The target is the bacterial ribosomal RNA large subunit methyltransferase J.

Target sequence: MLSYQHGFHAGNFADLHKHLVLTLLLDSLNRKAKPWSYLETHSGRALYDLDDAQAQKTGEYRQGIARVWETEWPEPLRLYLEQVKRVNSGGALQHYPGSPTIAAGMARDDDRIRLMELHPTEVEALRCVFERDARVAVHHRDGYEGVGALLPPTPRRGMVLIDPSYEVKEEYAQVVRFLAKAQRRWPTGIFAIWYPLLAANRWQGLIEGVKAEAQGAVLRSELKVAPEDSGGMYGAGMLVVNPPWQLDQQLEQAVPLLAQGLGCDTPGSVLCEWVVAPE

Starting minibinder sequence: MDDVERSFQLTKPRLLRLFVEIREALGKGGNPEAERQAEAALDRAYRELRAKKSEISSDEVFKILLAQRMAKALRDVLARYGVDARDVPRRR

Here is the predicted structure of the unmutated complex.
């Protein structure tokens, strides 16, 4: 679906988990002075207004970011919540940062950000937002084609965030095909793939496809917030190809705390496992 | 002129050019009333957000919200005049 429709879901449990993972990946890249490249196949918006009609209609952020953002959490969870606080410095929870804003906030002077977006007015909004930020380029392109054309990037160290809507069932297979091609062009790149947990379970085929095509280690992290038969998205996950050192340990610490803050800390609500073990 | 007003003055002509380009790409160009409505909608988006400036945590956040609200205002005018921006071929 179009990026402007995410306003119904901004700051929900899935966003928290996804952006926690994103923040940890960028923090790991920041541990070395060498610059990095960050690319997104499906950029979305820089900022979501939680007072807006879309967010208010569903109220999903009330069961998500609103439950956790005022608590003082230890690392690594605190690092993610600092990104949310940066767009809410007046003390009230009014906004939720999109992945472009999180990445730009963590990027250093020589790091580079490449954003793909298909909707022409959303492209121009992103370009206006990042007008004076030489680190950021916004491309009006299909995310898979556009990212693929830029691999390997300059700087050559870095990551891709793959965060499609999965509204079209063929997209699960499309992500696997994209990963296979992307890895051939950029074997050392980190690839972070978001997926929903739905009763239809096409996400199982995605995991199996990534396992079959990955040329490096693959870490799987999941957060479930409802029973499988709840009639909607009952959880979400991230597959990380070529995860940085200790990401598994960081997620094993942070995701259970996130589940606790969300009130969904029950047996089986959190999963962190190797789909392809590191050598 | 303060920083957020300068951002508006830089953003507005870019979005008006985009409005014209999208309509021309779909064979609907040359409608001065649609263009007037687009400009009015962008002006209104700025005035409404500016009225809330004291409630917005920083100029950085304000400028992000402004760009996004102006883009939404543009989409709404496009739709009013029968144009879905999703139907426009990709542009550079």
């Amino acid at each position: 679906m179009l990026s402007y429709q995410h306003g119904f879901h901004a700051g929900n449990f899935a966003d928290l988990h996804k952006h926690l993972v994103l923040t940890l990946l960028l923090d790991s890249l920041n541990r070395k002075a060498k610059p990095w490249s960050y690319l997104e196949t499906h950029s979305g918006r820089a900022l979501y207004d939680l007072d807006d009609a879309q967010a208010q209609k569903t109220g999903e952020y009330r069961q998500g970011i609103a439950r956790v953002w005022e608590t003082e959490w230890p690392e690594p969870l605190r690092l993610y919540l600092e990104q949310v606080k940066r767009v809410n410095s007046g003390g009230a929870l009014q906004h939720y940062p999109g992945s472009p804003t999180i990445a730009a906030g963590m990027a250093r002077d020589d790091d580079r950000i490449r954003l793909m977006e298909l909707h022409p007015t959303e492209v121009e909004a992103l370009r206006c937002v990042f007008e004076r930020d030489a680190r950021v380029a916004v491309h009006h392109r299909d995310g898979y084609e556009g990212v693929g054309a830029l691999l390997p990037p300059t700087p050559r160290r870095g990551m891709v965030l793959i965060d499609p809507s999965y509204e079209v069932k063929e997209e699960y297979a499309q992500v696997v095909r994209f990963l296979a091609k992307a890895q051939r062009r950029w074997p050392t790149g980190i690839f972070a793939i978001w997926y929903p947990l739905l009763a239809a379970n096409r996400w199982q085929g995605l995991i199996e496809g990534v396992k079959a095509e990955a040329q490096g280690a693959v870490l799987r992290s999941e957060l479930k917030v409802a029973p499988e038969d709840s009639g909607g998205m009952y959880g979400a996950g991230m597959l990380v190809v070529n995860p940085p050192w200790q990401l598994d340990q960081q997620l094993e610490q942070a995701v259970p705390l996130l589940a606790q803050g969300l009130g969904c800390d029950t047996p089986g609500s959190v999963l962190c496992e190797w789909v392809v073990a590191p050598e | 002129m303060d920083d957020v007003e300068r951002s508006f003055q830089l953003t507005k002509p870019r979005l008006l050019r985009l409005f014209v380009e999208i309509r021309e790409a779909l064979g609907k160009g040359g409608n001065p009333e649609a263009e007037r409505q687009a400009e009015a909608a962008l002006d209104r988006a700025y005035r409404e957000l500016r009225a809330k400036k004291s409630e917005i945590s920083s100029d950085e956040v304000f400028k992000i919200l402004l760009a996004q609200r102006m883009a939404k205002a543009l989409r709404d005018v496009l739709a009013r005049y029968g144009v879905d921006a999703r139907d426009v071929p990709r542009r550079r």

All structures and binding effects described here are computed predictions, and none has been measured.

What do the binder mutations S57H and L65N do to the starting design?

Result: Computed binding goes down sharply, and the start remains the working design. His57 still touches the target's Ser89 but lacks the backbone hydrogen bond that Ser57 made to it. Leu65 lay against the target's Leu47 and His95, whereas Asn65 only hydrogen-bonds to His95. Either loss could matter, and this round cannot separate them.

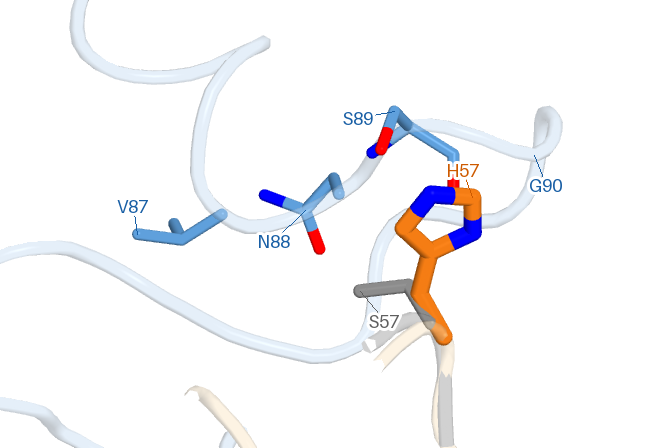
S57H near target Val87, Asn88, Ser89 and Gly90, with the old side chain gray, the new one orange and target residues blue. Dashes in these pictures mark polar contacts in a single prediction; the text goes by what most predictions agree on, which may be fewer bonds.

How does the binder fare with I64V and L65R in its third helix?

Result: It is predicted to bind far more weakly, so neither mutation is kept. Val64 retains the target's Leu47 and Val129 but no longer reaches Ala46. Arg65 gives up target Leu47 while forming salt bridges with Asp49 and Asp51 and a hydrogen bond to His95. These polar links apparently fail to make up for the lost nonpolar contact.

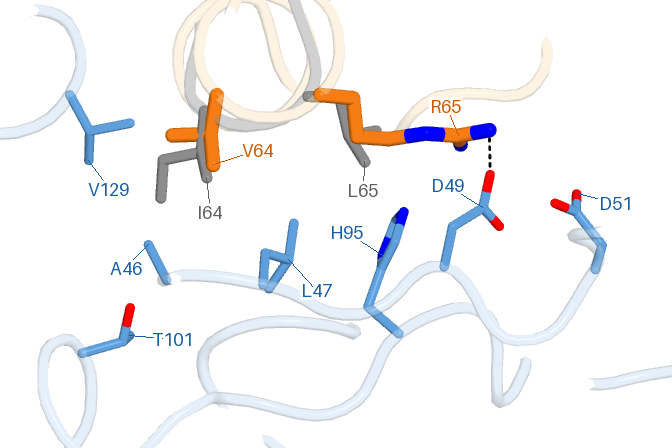
I64V and L65R with target Ala46, Leu47, Asp49, Asp51, His95 and Val129.

What about I22W together with Q68L?

Result: The variant ranks far worse and is set aside. Ile22 had touched the target's Pro120, while Gln68 rested against target Arg45 and hydrogen-bonded to the backbone of Ala46 and Leu47. A leucine side chain cannot make such bonds, and tryptophan is much bulkier than isoleucine. The variant cannot be placed reliably on the target, however, so the cause is uncertain.

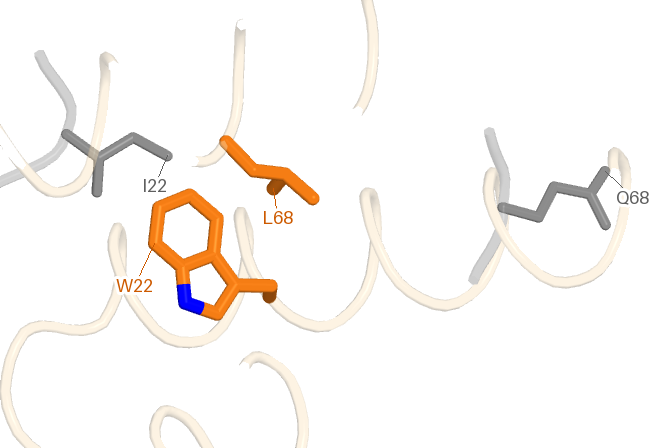
I22W and Q68L, with the old binder overlaid on the new pose and no target residue near enough to draw.

What follows from R14Q and L18Q in the binder's first helix?

Result: The pair is expected to hurt and is not kept. Arg14 formed salt bridges with the target's Glu124 and Glu131, and Leu18 sat against its Thr121 and Glu124. Neither glutamine holds a lasting contact and the binder shifts, suggesting that one or both original residues help position this helix.

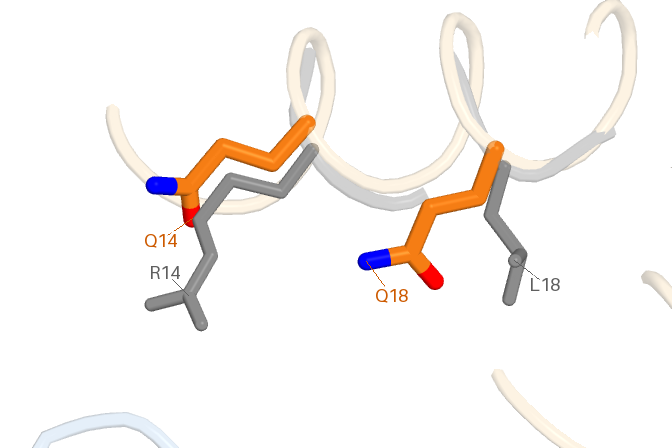
R14Q and L18Q, with the old binder superimposed on the new pose and no target residue within drawing range.

How does L10R alone compare with the working design?

Result: Computed binding goes up, and L10R joins the working design. Leu10 only grazed the target's Arg132, but Arg10 lies along the target's Glu131 and forms a salt bridge with it. That attraction seems to outweigh both the nearby positive charge of Arg132 and a lost contact between binder Ile22 and target Pro120.

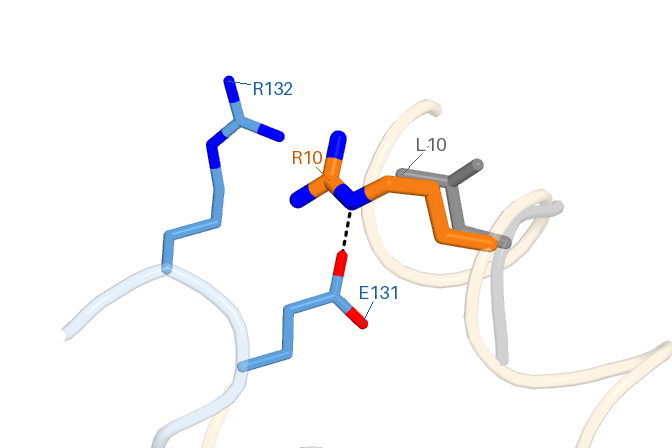
L10R beside target Glu131 and Arg132.

With Arg10 in place, what do L65T and A85Y do?

Result: The ranking hardly moves, and the working design stays as it is. Thr65 only brushes the target's Leu47 and His95, where leucine was well seated. In a binder loop, Tyr85 trades alanine's contact with target Pro120 for contact and a hydrogen bond with target Tyr4. A gain may offset a loss, or both may be minor.

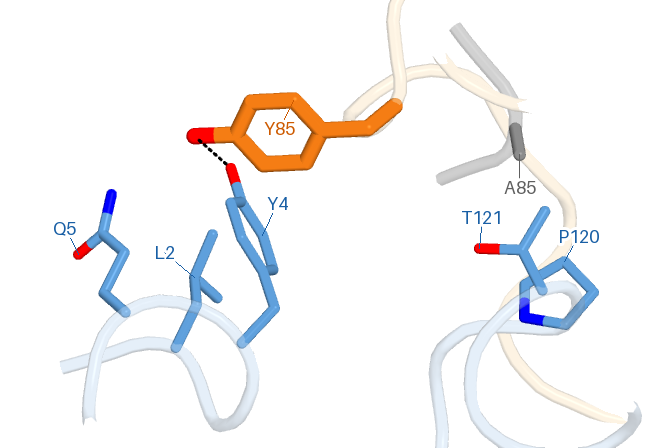
A85Y among target Leu2, Tyr4, Gln5, Pro120 and Thr121.

What happens when R10E and A71E introduce glutamates?

Result: Predicted binding falls steeply, and both are dropped. No trustworthy pose emerges, so only the old contacts offer clues. Glu10 would put a negative charge where arginine paired with the target's Glu131. Glu71 would put a larger, charged group where alanine fitted against the target's Thr121. Either could be responsible.

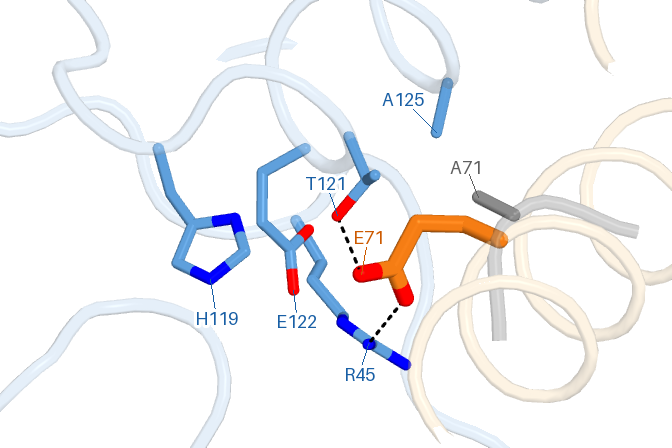
A71E with target Arg45, His119, Thr121, Glu122 and Ala125.

Where do L15Q and Q68V leave the design?

Result: It ranks far worse, and neither mutation is carried forward. Leu15 had leaned on the target's Glu124, and valine cannot reproduce the hydrogen bonds from Gln68 to the target backbone. The new contacts are unknown because the modelled placement is unreliable. Both rounds replacing Gln68 fare badly, but each includes another mutation, so its role is not isolated.

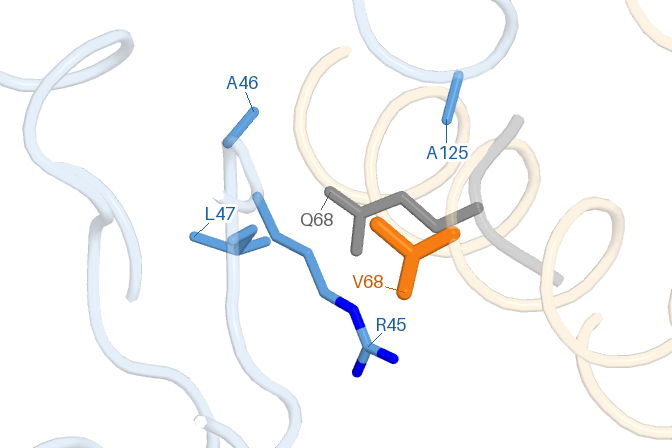
Q68V near target Arg45, Ala46, Leu47 and Ala125.

What is the effect of S7F and L15F?

Result: This binder is predicted to bind more tightly and becomes the working design. Ser7 had no consistent partner, whereas Phe7 reaches the target's Cys128 and Glu131. Phe15 keeps leucine's contact with target Glu124 and extends to Ala125 and Cys128. The rings plausibly cover this target helix more fully, though neither can be credited alone. The gain comes despite a lost salt bridge between binder Arg69 and target Asp49.

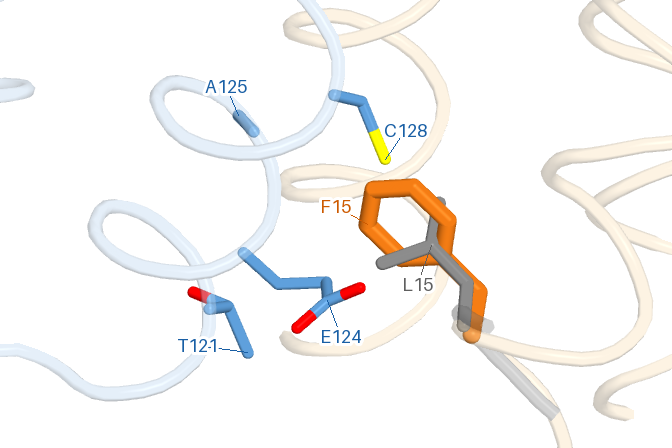
L15F beside target Thr121, Glu124, Ala125 and Cys128.

What if those same positions take F7R and F15N?

Result: Computed binding drops a long way, so the phenylalanines stay. Arg7 forms a salt bridge with the target's Glu131 and a hydrogen bond to the backbone of Cys128, but Asn15 scarcely meets the surface that Phe15 covered. This patch appears to reward broad nonpolar contact more than added polar bonds.

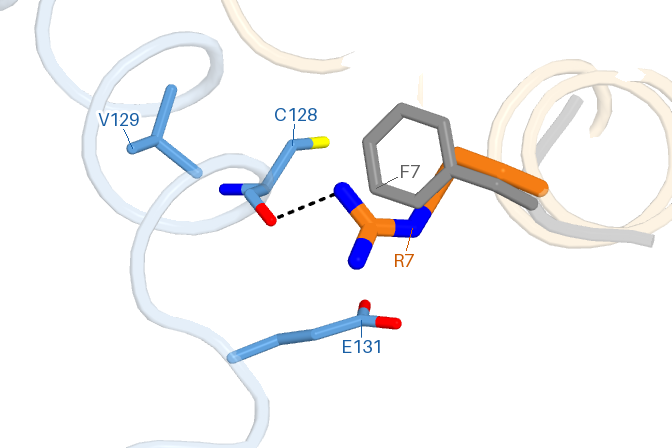
F7R with target Cys128, Val129 and Glu131.

How does the working design respond to I64A alone?

Result: Predicted binding is essentially unchanged, and Ile64 is retained. Alanine still touches the target's Leu47 but loses Ala46 and Val129. The hydrogen bonds from binder Gln68 to the target backbone also disappear. Neither those bonds nor the full bulk of isoleucine seems essential in this design.

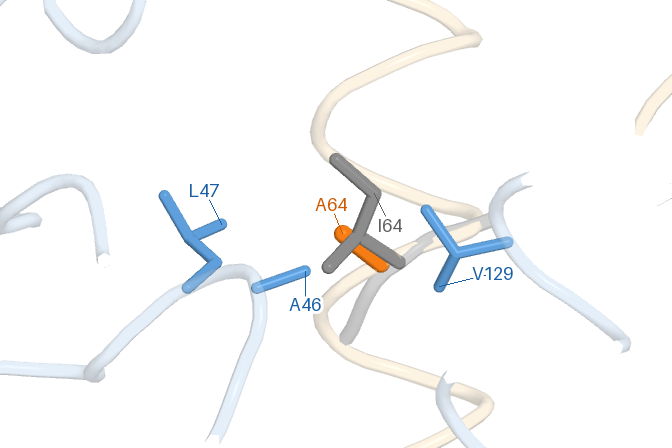
I64A next to target Ala46, Leu47 and Val129.

In the binder's tail, what comes of R90P and R91E?

Result: Together they are expected to help, and both enter the working design. Pro90 keeps arginine's contact with the target's Leu118 and adds Arg141. Arg91 sat near the like-charged target Arg127, whereas Glu91 forms a salt bridge with it and settles against target His140, with a hydrogen bond between their backbones. Binder Arg92 also gains a salt bridge to target Glu145. Better charge matching is a likely reason, although proline's stiffness may contribute.

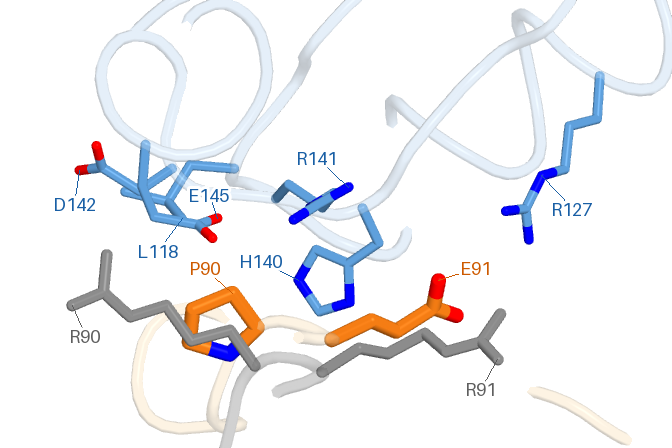
R90P and R91E with target Leu118, Arg127, His140, Arg141 and Glu145.

How do T11V and L74I compare?

Result: The variant ranks about level with the working design and is not adopted. Val11 meets the target's Cys128 as threonine did, and Ile74 meets its Thr121 as leucine did. Similar sizes probably explain the tolerance, even though some contacts elsewhere lapse, including the salt bridge from binder Arg92 to target Glu145.

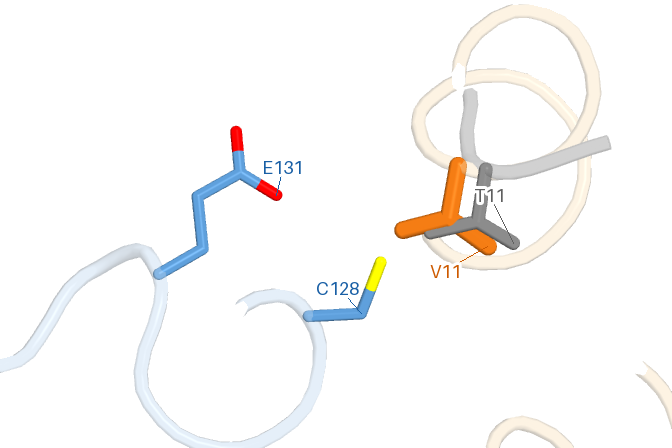
T11V near target Cys128 and Glu131.

What does I64E do by itself?

Result: Binding is predicted to be far weaker, and Ile64 stays. Glu64 still lies against the target's Leu47 and Val129 and gains a hydrogen bond to Thr101, but loses Ala46. Binder Gln68 loses its bonds to the target backbone, and binder Glu55 its bond to target Gln94. Since I64A removed the same Gln68 bonds with little effect, the likelier cost is a charge placed among nonpolar side chains.

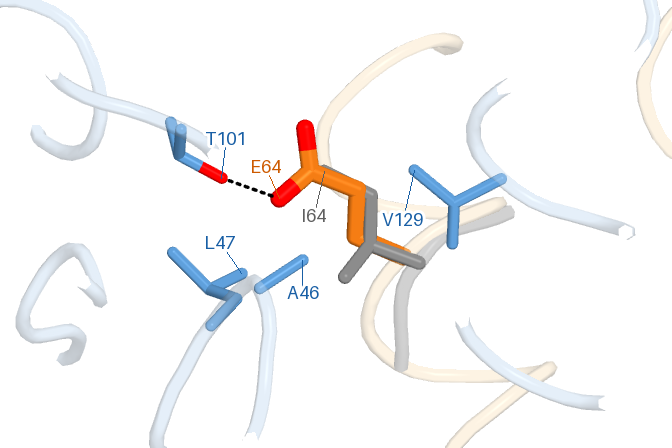
I64E among target Ala46, Leu47, Thr101 and Val129.

The best design overall carries S7F, L10R, L15F, R90P and R91E. It ranks far better than the start, and its interface is predicted with confidence.

Final sequence: MDDVERFFQRTKPRFLRLFVEIREALGKGGNPEAERQAEAALDRAYRELRAKKSEISSDEVFKILLAQRMAKALRDVLARYGVDARDVPPER

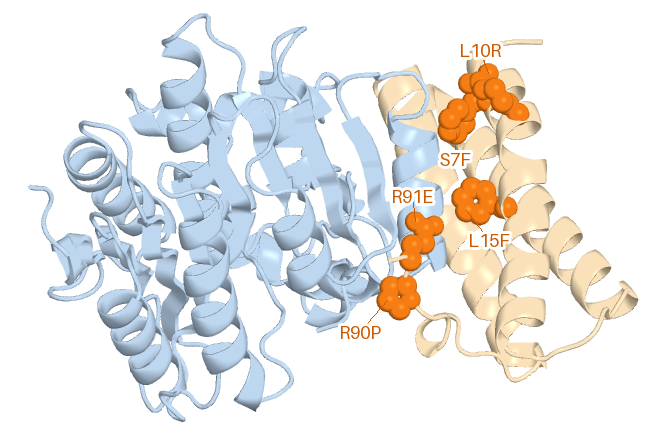
The final complex, with the target pale blue, the binder pale orange and side chains that differ from the start as orange spheres.

On the binder's first helix, the predictions favor large nonpolar side chains at positions 7 and 15, around the target's Cys128. They also favor arginines at 10 and 14 facing the acidic patch of target Glu124 and Glu131, with binder Leu18 alongside. In the tail, they prefer Pro90 with Glu91, which puts a negative charge opposite the target's Arg127.

On the third helix, position 64 is best kept nonpolar against the target's Leu47, although it can be small. Leu65, Gln68 and Ala71 are prudent to retain, but the evidence comes only from paired mutations, and Thr65 is tolerated alongside Tyr85. The predictions argue against glutamate at 64, against removing the first helix's salt bridges, and against assuming that a new polar bond will repay lost nonpolar contact.